Client: My target is a pentapeptide repeat-containing protein from Roseobacteraceae, possibly just one domain of it: MSPLNLQSDCANCAGLCCMVFAFEKGPDFAIHKPAGQGCPHLDAGFGCKIYGRREEAGFAGCLRFDCLGAGQRVSQDYFANQDWRETPAIIPQMIELFRKLREVHRLYELLSLTQALPLPDDLLAERERLMLELHPTEPRSKEALLALDEVDLKTRVDRFLSSLRTVVHNVSSPNKP

The starting minibinder is: MKKLSKKELFEKRLKENFDVEAHEDSIEAVIDDEEIEGYLSDDGMIVIVDENGSHRMSVEDAYDFLLKKVLRKAQRLAQ

Folding the sequences together gives this model.
Amino acid sequence: MSPLNLQSDCANCAGLCCMVFAFEKGPDFAIHKPAGQGCPHLDAGFGCKIYGRREEAGFAGCLRFDCLGAGQRVSQDYFANQDWRETPAIIPQMIELFRKLREVHRLYELLSLTQALPLPDDLLAERERLMLELHPTEPRSKEALLALDEVDLKTRVDRFLSSLRTVVHNVSSPNKP
Amino acid sequence: MKKLSKKELFEKRLKENFDVEAHEDSIEAVIDDEEIEGYLSDDGMIVIVDENGSHRMSVEDAYDFLLKKVLRKAQRLAQ
């Protein structure tokens, strides 16, 4: 089974990060913007008009966000490249799916970073089960993804990662034999 | 059970995953021989200071930032 693609592909995304998030005017964003409203710097092709100067324009918050490939998945796989500016009714579900899918991708990335660790068989099996829940062989339908309890998944992944503390310590010890 | 603030959750998660030196309004971690400091802002955001400067982020992003550094180090050393 192919690993989850965690690479952002903004050329195939309907600018979801520029629409989904609320902005609060301050150090990270130069404006207030409600969630679900497109950023004024978003152009007709879903590009950012200030991409190369976001920090000096007061949009430093945008430099720290990576959707981990959730944006193009929502746009292409769940909404067939529909333009939310022309069909605003899809915005609430786009926001919900983006939030859930970004969390799924984040948890998957964390588990992927444990793959070289020398784990006993029971922990190997637990990681494999969690990664399959995050990235099933049959992709979830829109309805199944909306119903996903991503908070429970996060809790179980956090618990698994905490259980690796001794292994991580032993591998990282200066006196490891 | 008592509900935890964002600051308390950040500190709990960090302490559960590796040793952290806690001070009044800051925490310290040493990861891959790099000293990293975390400062809790009044608005609930975390300022991480490392060799590359200051990085303002949410509690969840700060946890992810530090956890990824820990896991990348361990994965590299395990190979």
């Amino acid at each position: 089974m192919s690993p989850l693609n965690l690479q952002s592909d903004c050329a195939n995304c309907a600018g979801l990060c520029c629409m989904v998030f609320a902005f609060e005017k301050g150090p990270d964003f130069a404006i207030h913007k409600p969630a679900g409203q497109g950023c004024p710097h978003l152009d007709a092709g879903f590009g950012c008009k200030i991409y190369g100067r976001r920090e000096e324009a007061g949009f430093a918050g945008c430099l720290r966000f990576d959707c981990l490939g959730a944006g193009q998945r929502v746009s292409q796989d769940y909404f067939a490249n529909q333009d939310w500016r022309e069909t605003p009714a899809i915005i609430p579900q786009m926001i919900e799916l983006f939030r859930k899918l970004r969390e799924v991708h984040r948890l998957y990335e964390l588990l992927s970073l444990t793959q070289a660790l020398p784990l006993p068989d029971d922990l190997l099996a637990e990681r494999e089960r969690l990664m399959l829940e995050l990235h099933p062989t049959e992709p979830r339908s829109k309805e199944a993804l909306l119903a996903l309890d991503e908070v429970d998944l996060k809790t179980r992944v956090d618990r698994f990662l905490s259980s690796l503390r001794t292994v991580v310590h032993n591998v990282s010890s200066p006196n490891k034999p | 059970m008592k509900k935890l603030s964002k600051k308390e959750l950040f500190e709990k998660r960090l302490k559960e995953n590796f040793d952290v030196e806690a001070h009044e309004d800051s925490i310290e971690a040493v990861i891959d021989d790099e000293e990293i400091e975390g400062y809790l802002s009044d608005d609930g955001m975390i300022v991480i200071v490392d060799e590359n400067g200051s990085h303002r982020m949410s509690v969840e992003d700060a946890y992810d930032f530090l956890l990824k550094k820990v896991l990348r180090k361990a994965q590299r050393l395990a190979q």

How does it sit?

Consultant: All structures and binding outcomes here are computed, and none has been measured. The binder's second helix lays Leu67, Lys68, Leu71 and Arg72 across a patch formed by target Leu110, Leu113 and Thr114. Binder Asp64 and Lys68 form salt bridges with target Arg106 and Glu109, while Gln75 hydrogen-bonds to the target backbone at Thr114 and Gln115. The first helix reaches target Arg165, and binder Arg56 pairs with target Asp28.

Client: Does L67F/K68R/L77E bind better or worse than this parent?

Consultant: Far worse, by prediction. In the parent, Leu67 and Lys68 cover target Leu110, and Leu77 rests on target Ser172. Larger side chains may crowd the patch, but the variant has no reliable pose to show what happens.

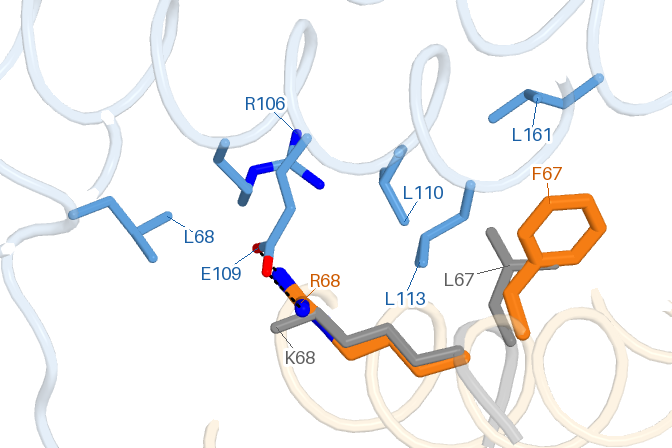
K68R and L67F near target Glu109, Leu110 and Leu113, with old side chains gray, new ones orange and target residues blue. Dashes in these pictures mark polar contacts in a single prediction; the text counts only contacts that most of the models share.

Client: Does F18M/E60D/D64S/Q75A make it a weaker binder?

Consultant: No, it is predicted to be stronger and becomes the parent. Asp60 forms a salt bridge with target Lys154, where Glu60 had no stable contact. Ser64 replaces the salt bridge to target Arg106 with a hydrogen bond, and binder Asp61 now pairs with target Arg102. Met18 grazes target Arg165, while Ala75 gives up glutamine's hydrogen bonds. Shorter side chains may seat the helix better, though no single mutation can take the credit.

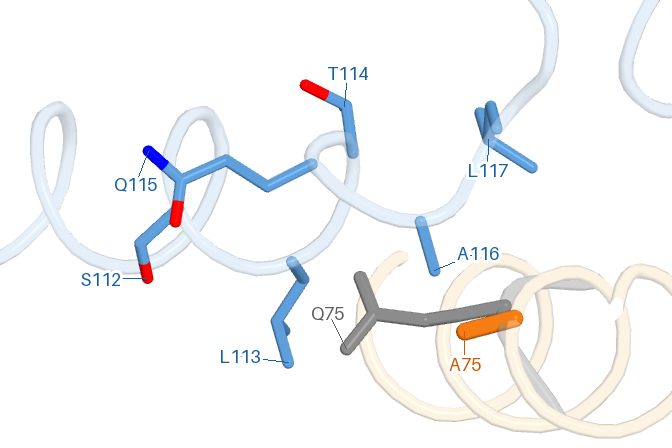
Q75A beside target Leu113, Thr114, Gln115 and Ala116.

Client: Does N17L/D60E/A75Q lose or gain affinity?

Consultant: It loses predicted affinity. Glu60 bridges to target Arg106 and Lys154, and Gln75 hydrogen-bonds to the target backbone again. But Leu17 no longer brushes target Leu161 and Ser162, and binder Lys15 and Asp19 let go of target Arg165. Those losses may outweigh the new bonds.

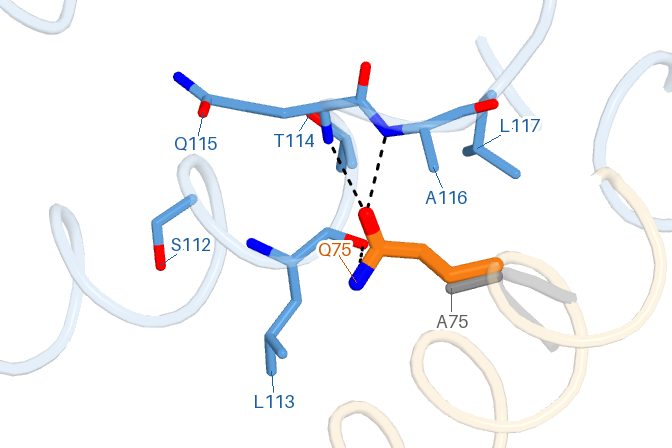
A75Q beside target Leu113, Gln115 and Ala116.

Client: Rate M18I/K68I/L71E: helps, hurts or neutral?

Consultant: It hurts predicted binding badly, leaving no dependable pose. Isoleucine cannot keep Lys68's salt bridge to target Glu109, and Glu71 puts a charge where leucine covered target Leu110, Leu113 and Thr114. Burying a charge among leucines is usually costly, so either could be responsible.

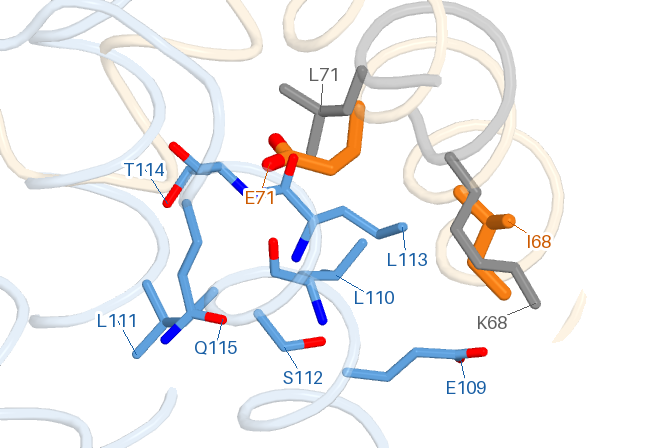
L71E and K68I laid onto the parent's pose, near target Glu109, Leu110, Leu113 and Thr114.

Client: Would R13L/S64D/A75Q be a gain or a loss?

Consultant: A predicted loss. Leu13 drops arginine's salt bridge to target Asp158, and binder Asp19 loses its bridge to target Arg165. Asp64 pairs with target Arg106 and Gln75 regains backbone hydrogen bonds, apparently without compensating.

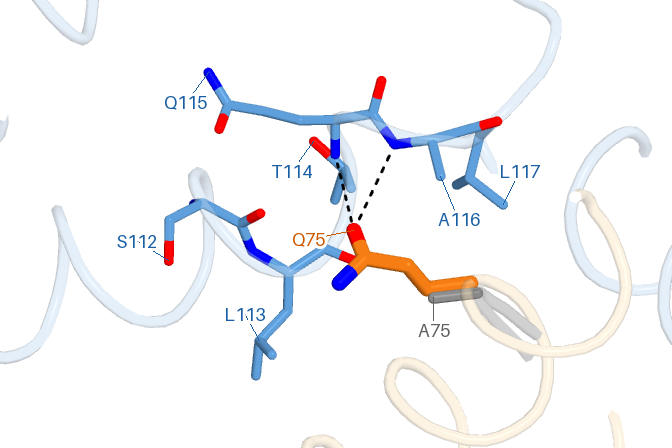
A75Q with target Leu113, Gln115 and Ala116.

Client: My colleague thinks R13H/N17S/A75L binds more poorly than the parent. Is that true?

Consultant: The prediction agrees, by a wide margin. His13 only skims target Asp158, where arginine made a salt bridge, and Ser17 keeps just a faint contact with target Ser162. Leu75 sits against target Ala116, but binder Ala78 leaves target Val171. The shorter residues at 13 and 17 probably loosen the first helix's hold.

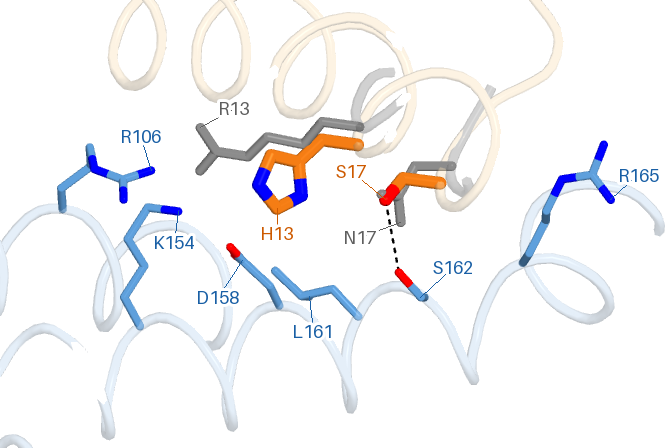
R13H and N17S near target Lys154, Asp158, Ser162 and Arg165.

Client: Is K15R/E16K/D33G better or worse?

Consultant: Better in the model, so it is the new parent. Arg15 keeps the backbone hydrogen bond to target Arg165, Lys16 settles more firmly on target Ser162, and position 33 stays clear of the target. These small shifts don't clearly explain the gain.

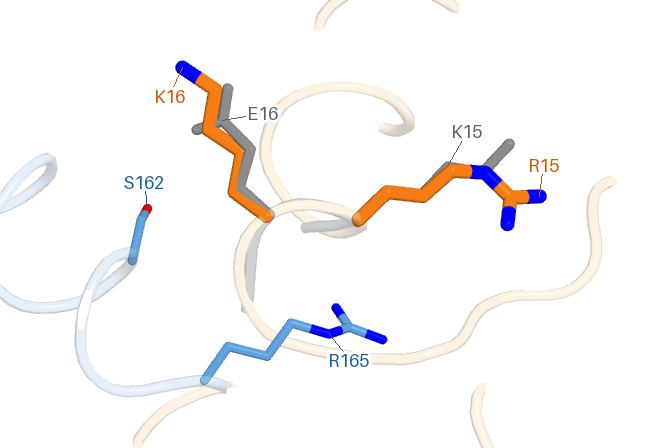
E16K and K15R near target Ser162 and Arg165.

Client: Does R15A/K16E/M18P/S54A weaken binding?

Consultant: Yes, it is expected to be weaker. Glu16 hydrogen-bonds to target Ser162, Pro18 meets target His169, and position 54 has no stable contact either way. However, target Arg165 loses its backbone hydrogen bonds with binder positions 15 and 18, plus its salt bridge with Asp19. Proline may reshape the loop that holds this arginine.

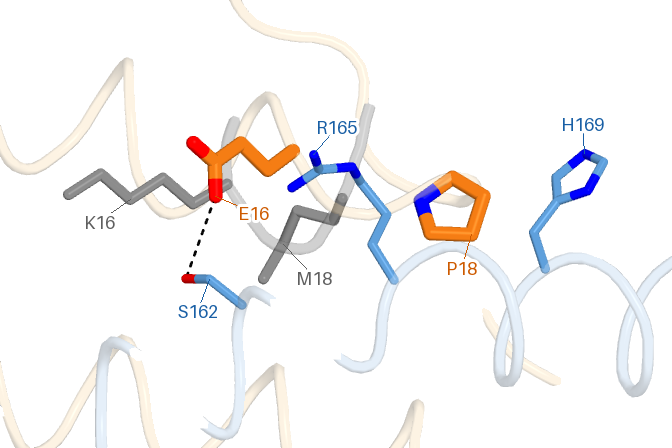
K16E and M18P near target Ser162, Arg165 and His169.

Client: Does S64D/A75Q lose or gain affinity?

Consultant: It loses a great deal of predicted affinity. Locally it looks attractive: Asp64 forms a salt bridge with target Arg106, and Gln75 bonds to the backbone of target Gln115. Yet position 64 no longer touches target Leu110, and binder Arg13 loses target Asp158. This suggests that at least one of the small residues, Ser64 or Ala75, matters for how the whole binder sits.

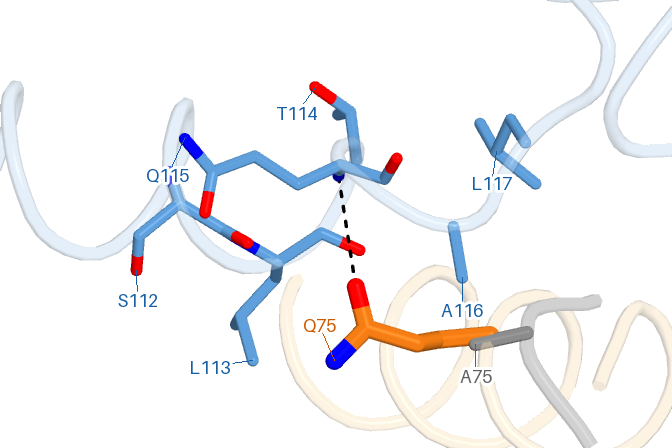
A75Q alongside target Leu113, Gln115 and Ala116.

Client: Does D60E/D61E/L67Y/A74P help, hurt or do neither?

Consultant: It hurts severely in the prediction, and no trustworthy pose emerges. The mutations lengthen the acids paired with target Lys154 and Arg102, and put a bulky, polar ring where Leu67 meets target Leu110 and Leu161. Proline may also break the binder's second helix.

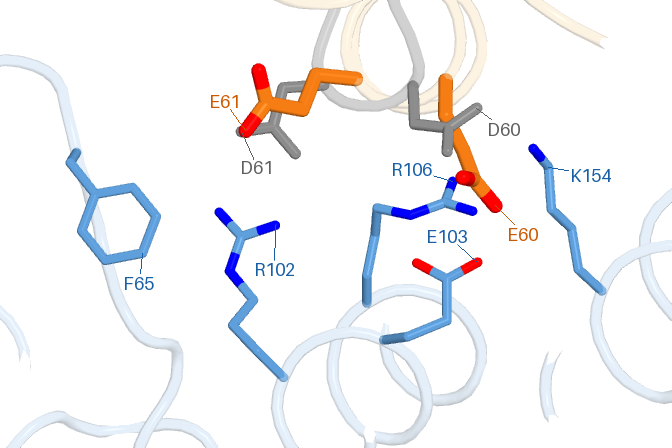
D60E and D61E laid onto the parent's pose, near target Arg102, Glu103, Arg106 and Lys154.

Client: Is G38A/Y63F a gain or a loss?

Consultant: A computed gain, and it becomes the parent. Position 38 makes no lasting target contact, and Phe63 brushes target Arg106 and Asp158 just as tyrosine did. Binder Asn17 shifts its hydrogen bonding from the backbone of target Leu161 to the backbone and side chain of Ser162. The benefit may be indirect, perhaps through the binder's own packing.

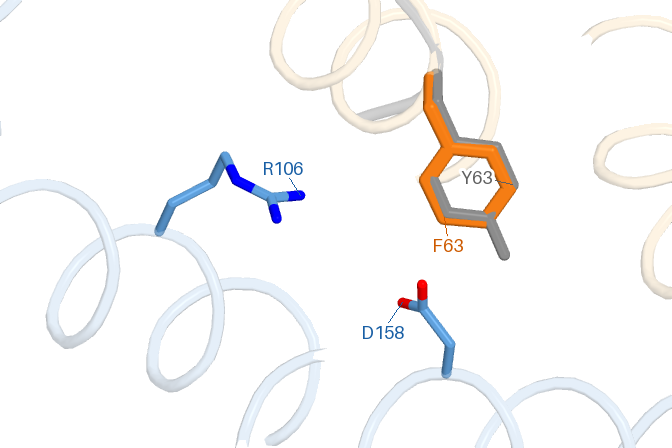
Y63F near target Arg106 and Asp158.

Client: Is my colleague right that R72K/K73F/L77M binds more poorly?

Consultant: No, predicted binding is comparable, and the parent stays. Lys72 still lies on target Leu113 and Met77 on target Ser172, which Phe73 touches more fully than lysine did. These positions seem to tolerate swaps that preserve their contacts.

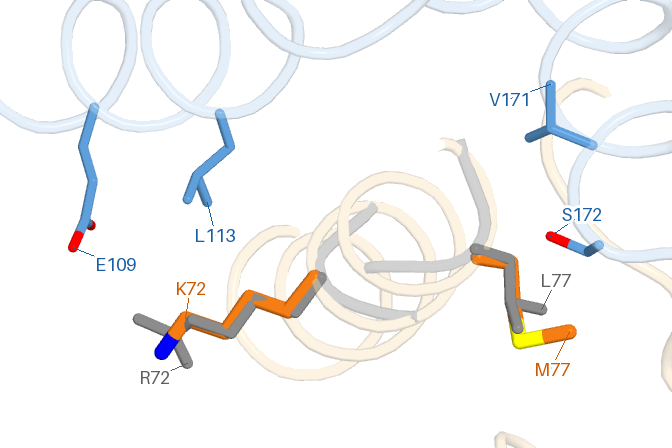
L77M and R72K near target Leu113, Val171 and Ser172.

Client: Does R15A/K16E/D19A/D60E bind better or worse?

Consultant: Much worse, according to the model. Ala15 and Ala19 lose their hydrogen bond and salt bridge to target Arg165, which Glu16 only grazes. Glu60 still touches target Lys154, but without a salt bridge, and stays near the like-charged target Glu103. Binder Arg13 also loses target Asp158, so several polar anchors go at once.

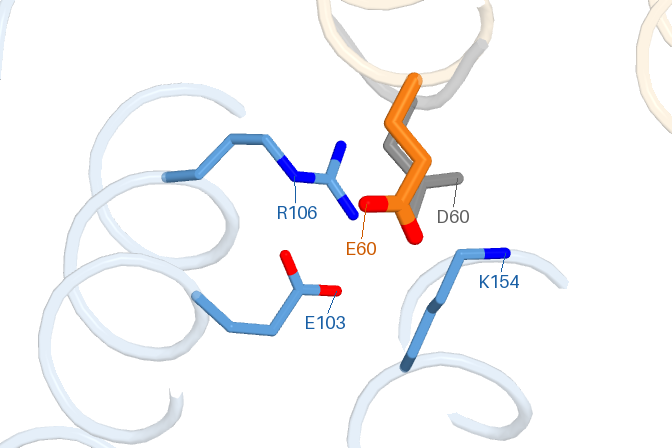
D60E near target Glu103, Arg106 and Lys154.

Client: Does R15H/K16L/M18E/L71T make it weaker?

Consultant: Yes, far weaker by prediction, with no convincing pose. Three mutations alter the stretch whose backbone holds target Arg165. Threonine is also smaller, more polar and less suited to a helix than Leu71, so it may cover target Leu110 and Leu113 poorly.

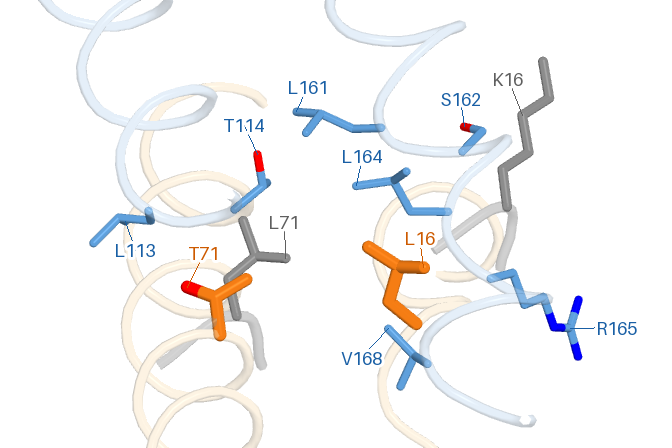
L71T and K16L near target Leu113, Thr114, Ser162 and Arg165.

Client: Does S64A/L67E/V70I/L77E lose or gain affinity?

Consultant: Its predicted affinity falls sharply. Ala64 cannot make serine's hydrogen bond to target Arg106. Glu67 loses target Leu161 and sets a charge against target Leu110, a likely penalty. Ile70 grazes target Val168 as valine did, and Glu77 has less contact with target Ser172 than leucine had.

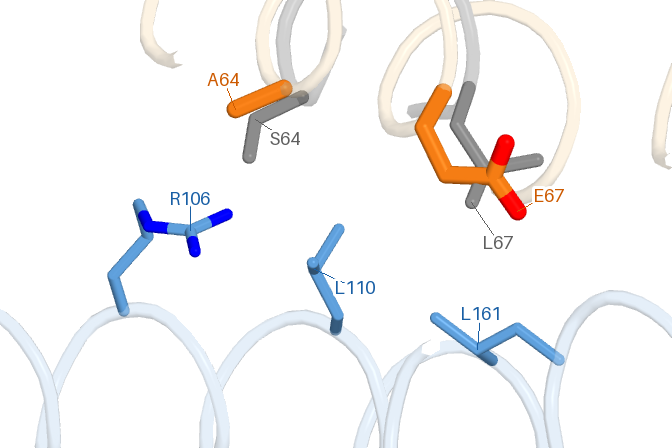
S64A and L67E near target Arg106, Leu110 and Leu161.

Client: How would you rate R13Y/S64D/K73A?

Consultant: It hurts modelled binding greatly, and the pose is too uncertain to read. Tyrosine cannot replace Arg13's salt bridge to target Asp158, and Asp64 brings a charge to where serine touched target Leu110. Lys73 had only a slight contact with target Ser172, so I suspect the other two more.

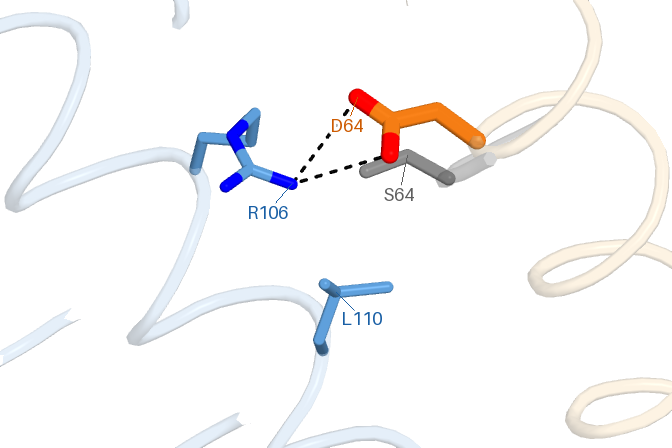
S64D near target Arg106 and Leu110.

Client: Which design is best overall?

Consultant: The one combining F18M/E60D/D64S/Q75A, K15R/E16K/D33G and G38A/Y63F. It has a confidently modelled interface and is predicted to bind far better than the start: MKKLSKKELFEKRLRKNMDVEAHEDSIEAVIDGEEIEAYLSDDGMIVIVDENGSHRMSVDDAFSFLLKKVLRKAARLAQ

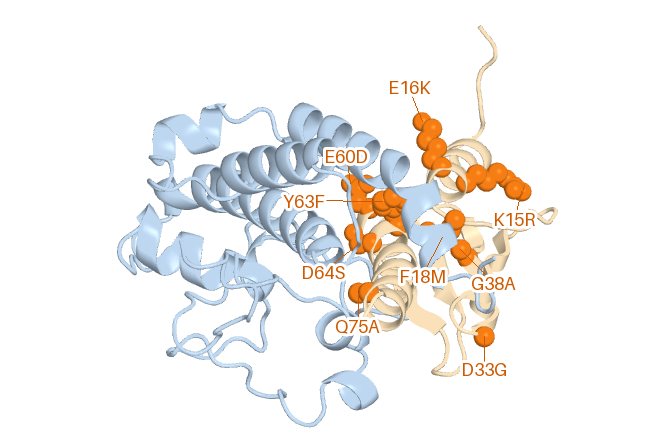
The final complex, with the target pale blue, the binder pale orange and side chains that differ from the start as orange spheres.

Client: What does this target want from a binder?

Consultant: The predictions favor leucines at binder positions 67 and 71, covering target Leu110, Leu113 and Leu161, with Lys68 reaching target Glu109. Small residues are favored at 64 and 75, where Ser64 hydrogen-bonds to target Arg106 and Ala75 lies lightly near target Ala116.

Around that core, they favor matched charges: binder Arg13 with target Asp158, Asp19 with Arg165, Arg56 with Asp28, Asp60 with Lys154 and Asp61 with Arg102. Binder Asn17 bonds to target Ser162, while the backbone at 15 and 18 helps hold target Arg165.

They argue against acids or aromatic rings at 67, polar residues at 71, glutamate at 60, restoring Asp64 and Gln75 together, replacing Arg13, and proline at 18 or 74. Every variant carries several mutations, so these preferences are inferred from combinations. An extra salt bridge or hydrogen bond is no guarantee of better predicted binding, especially when contacts elsewhere are lost.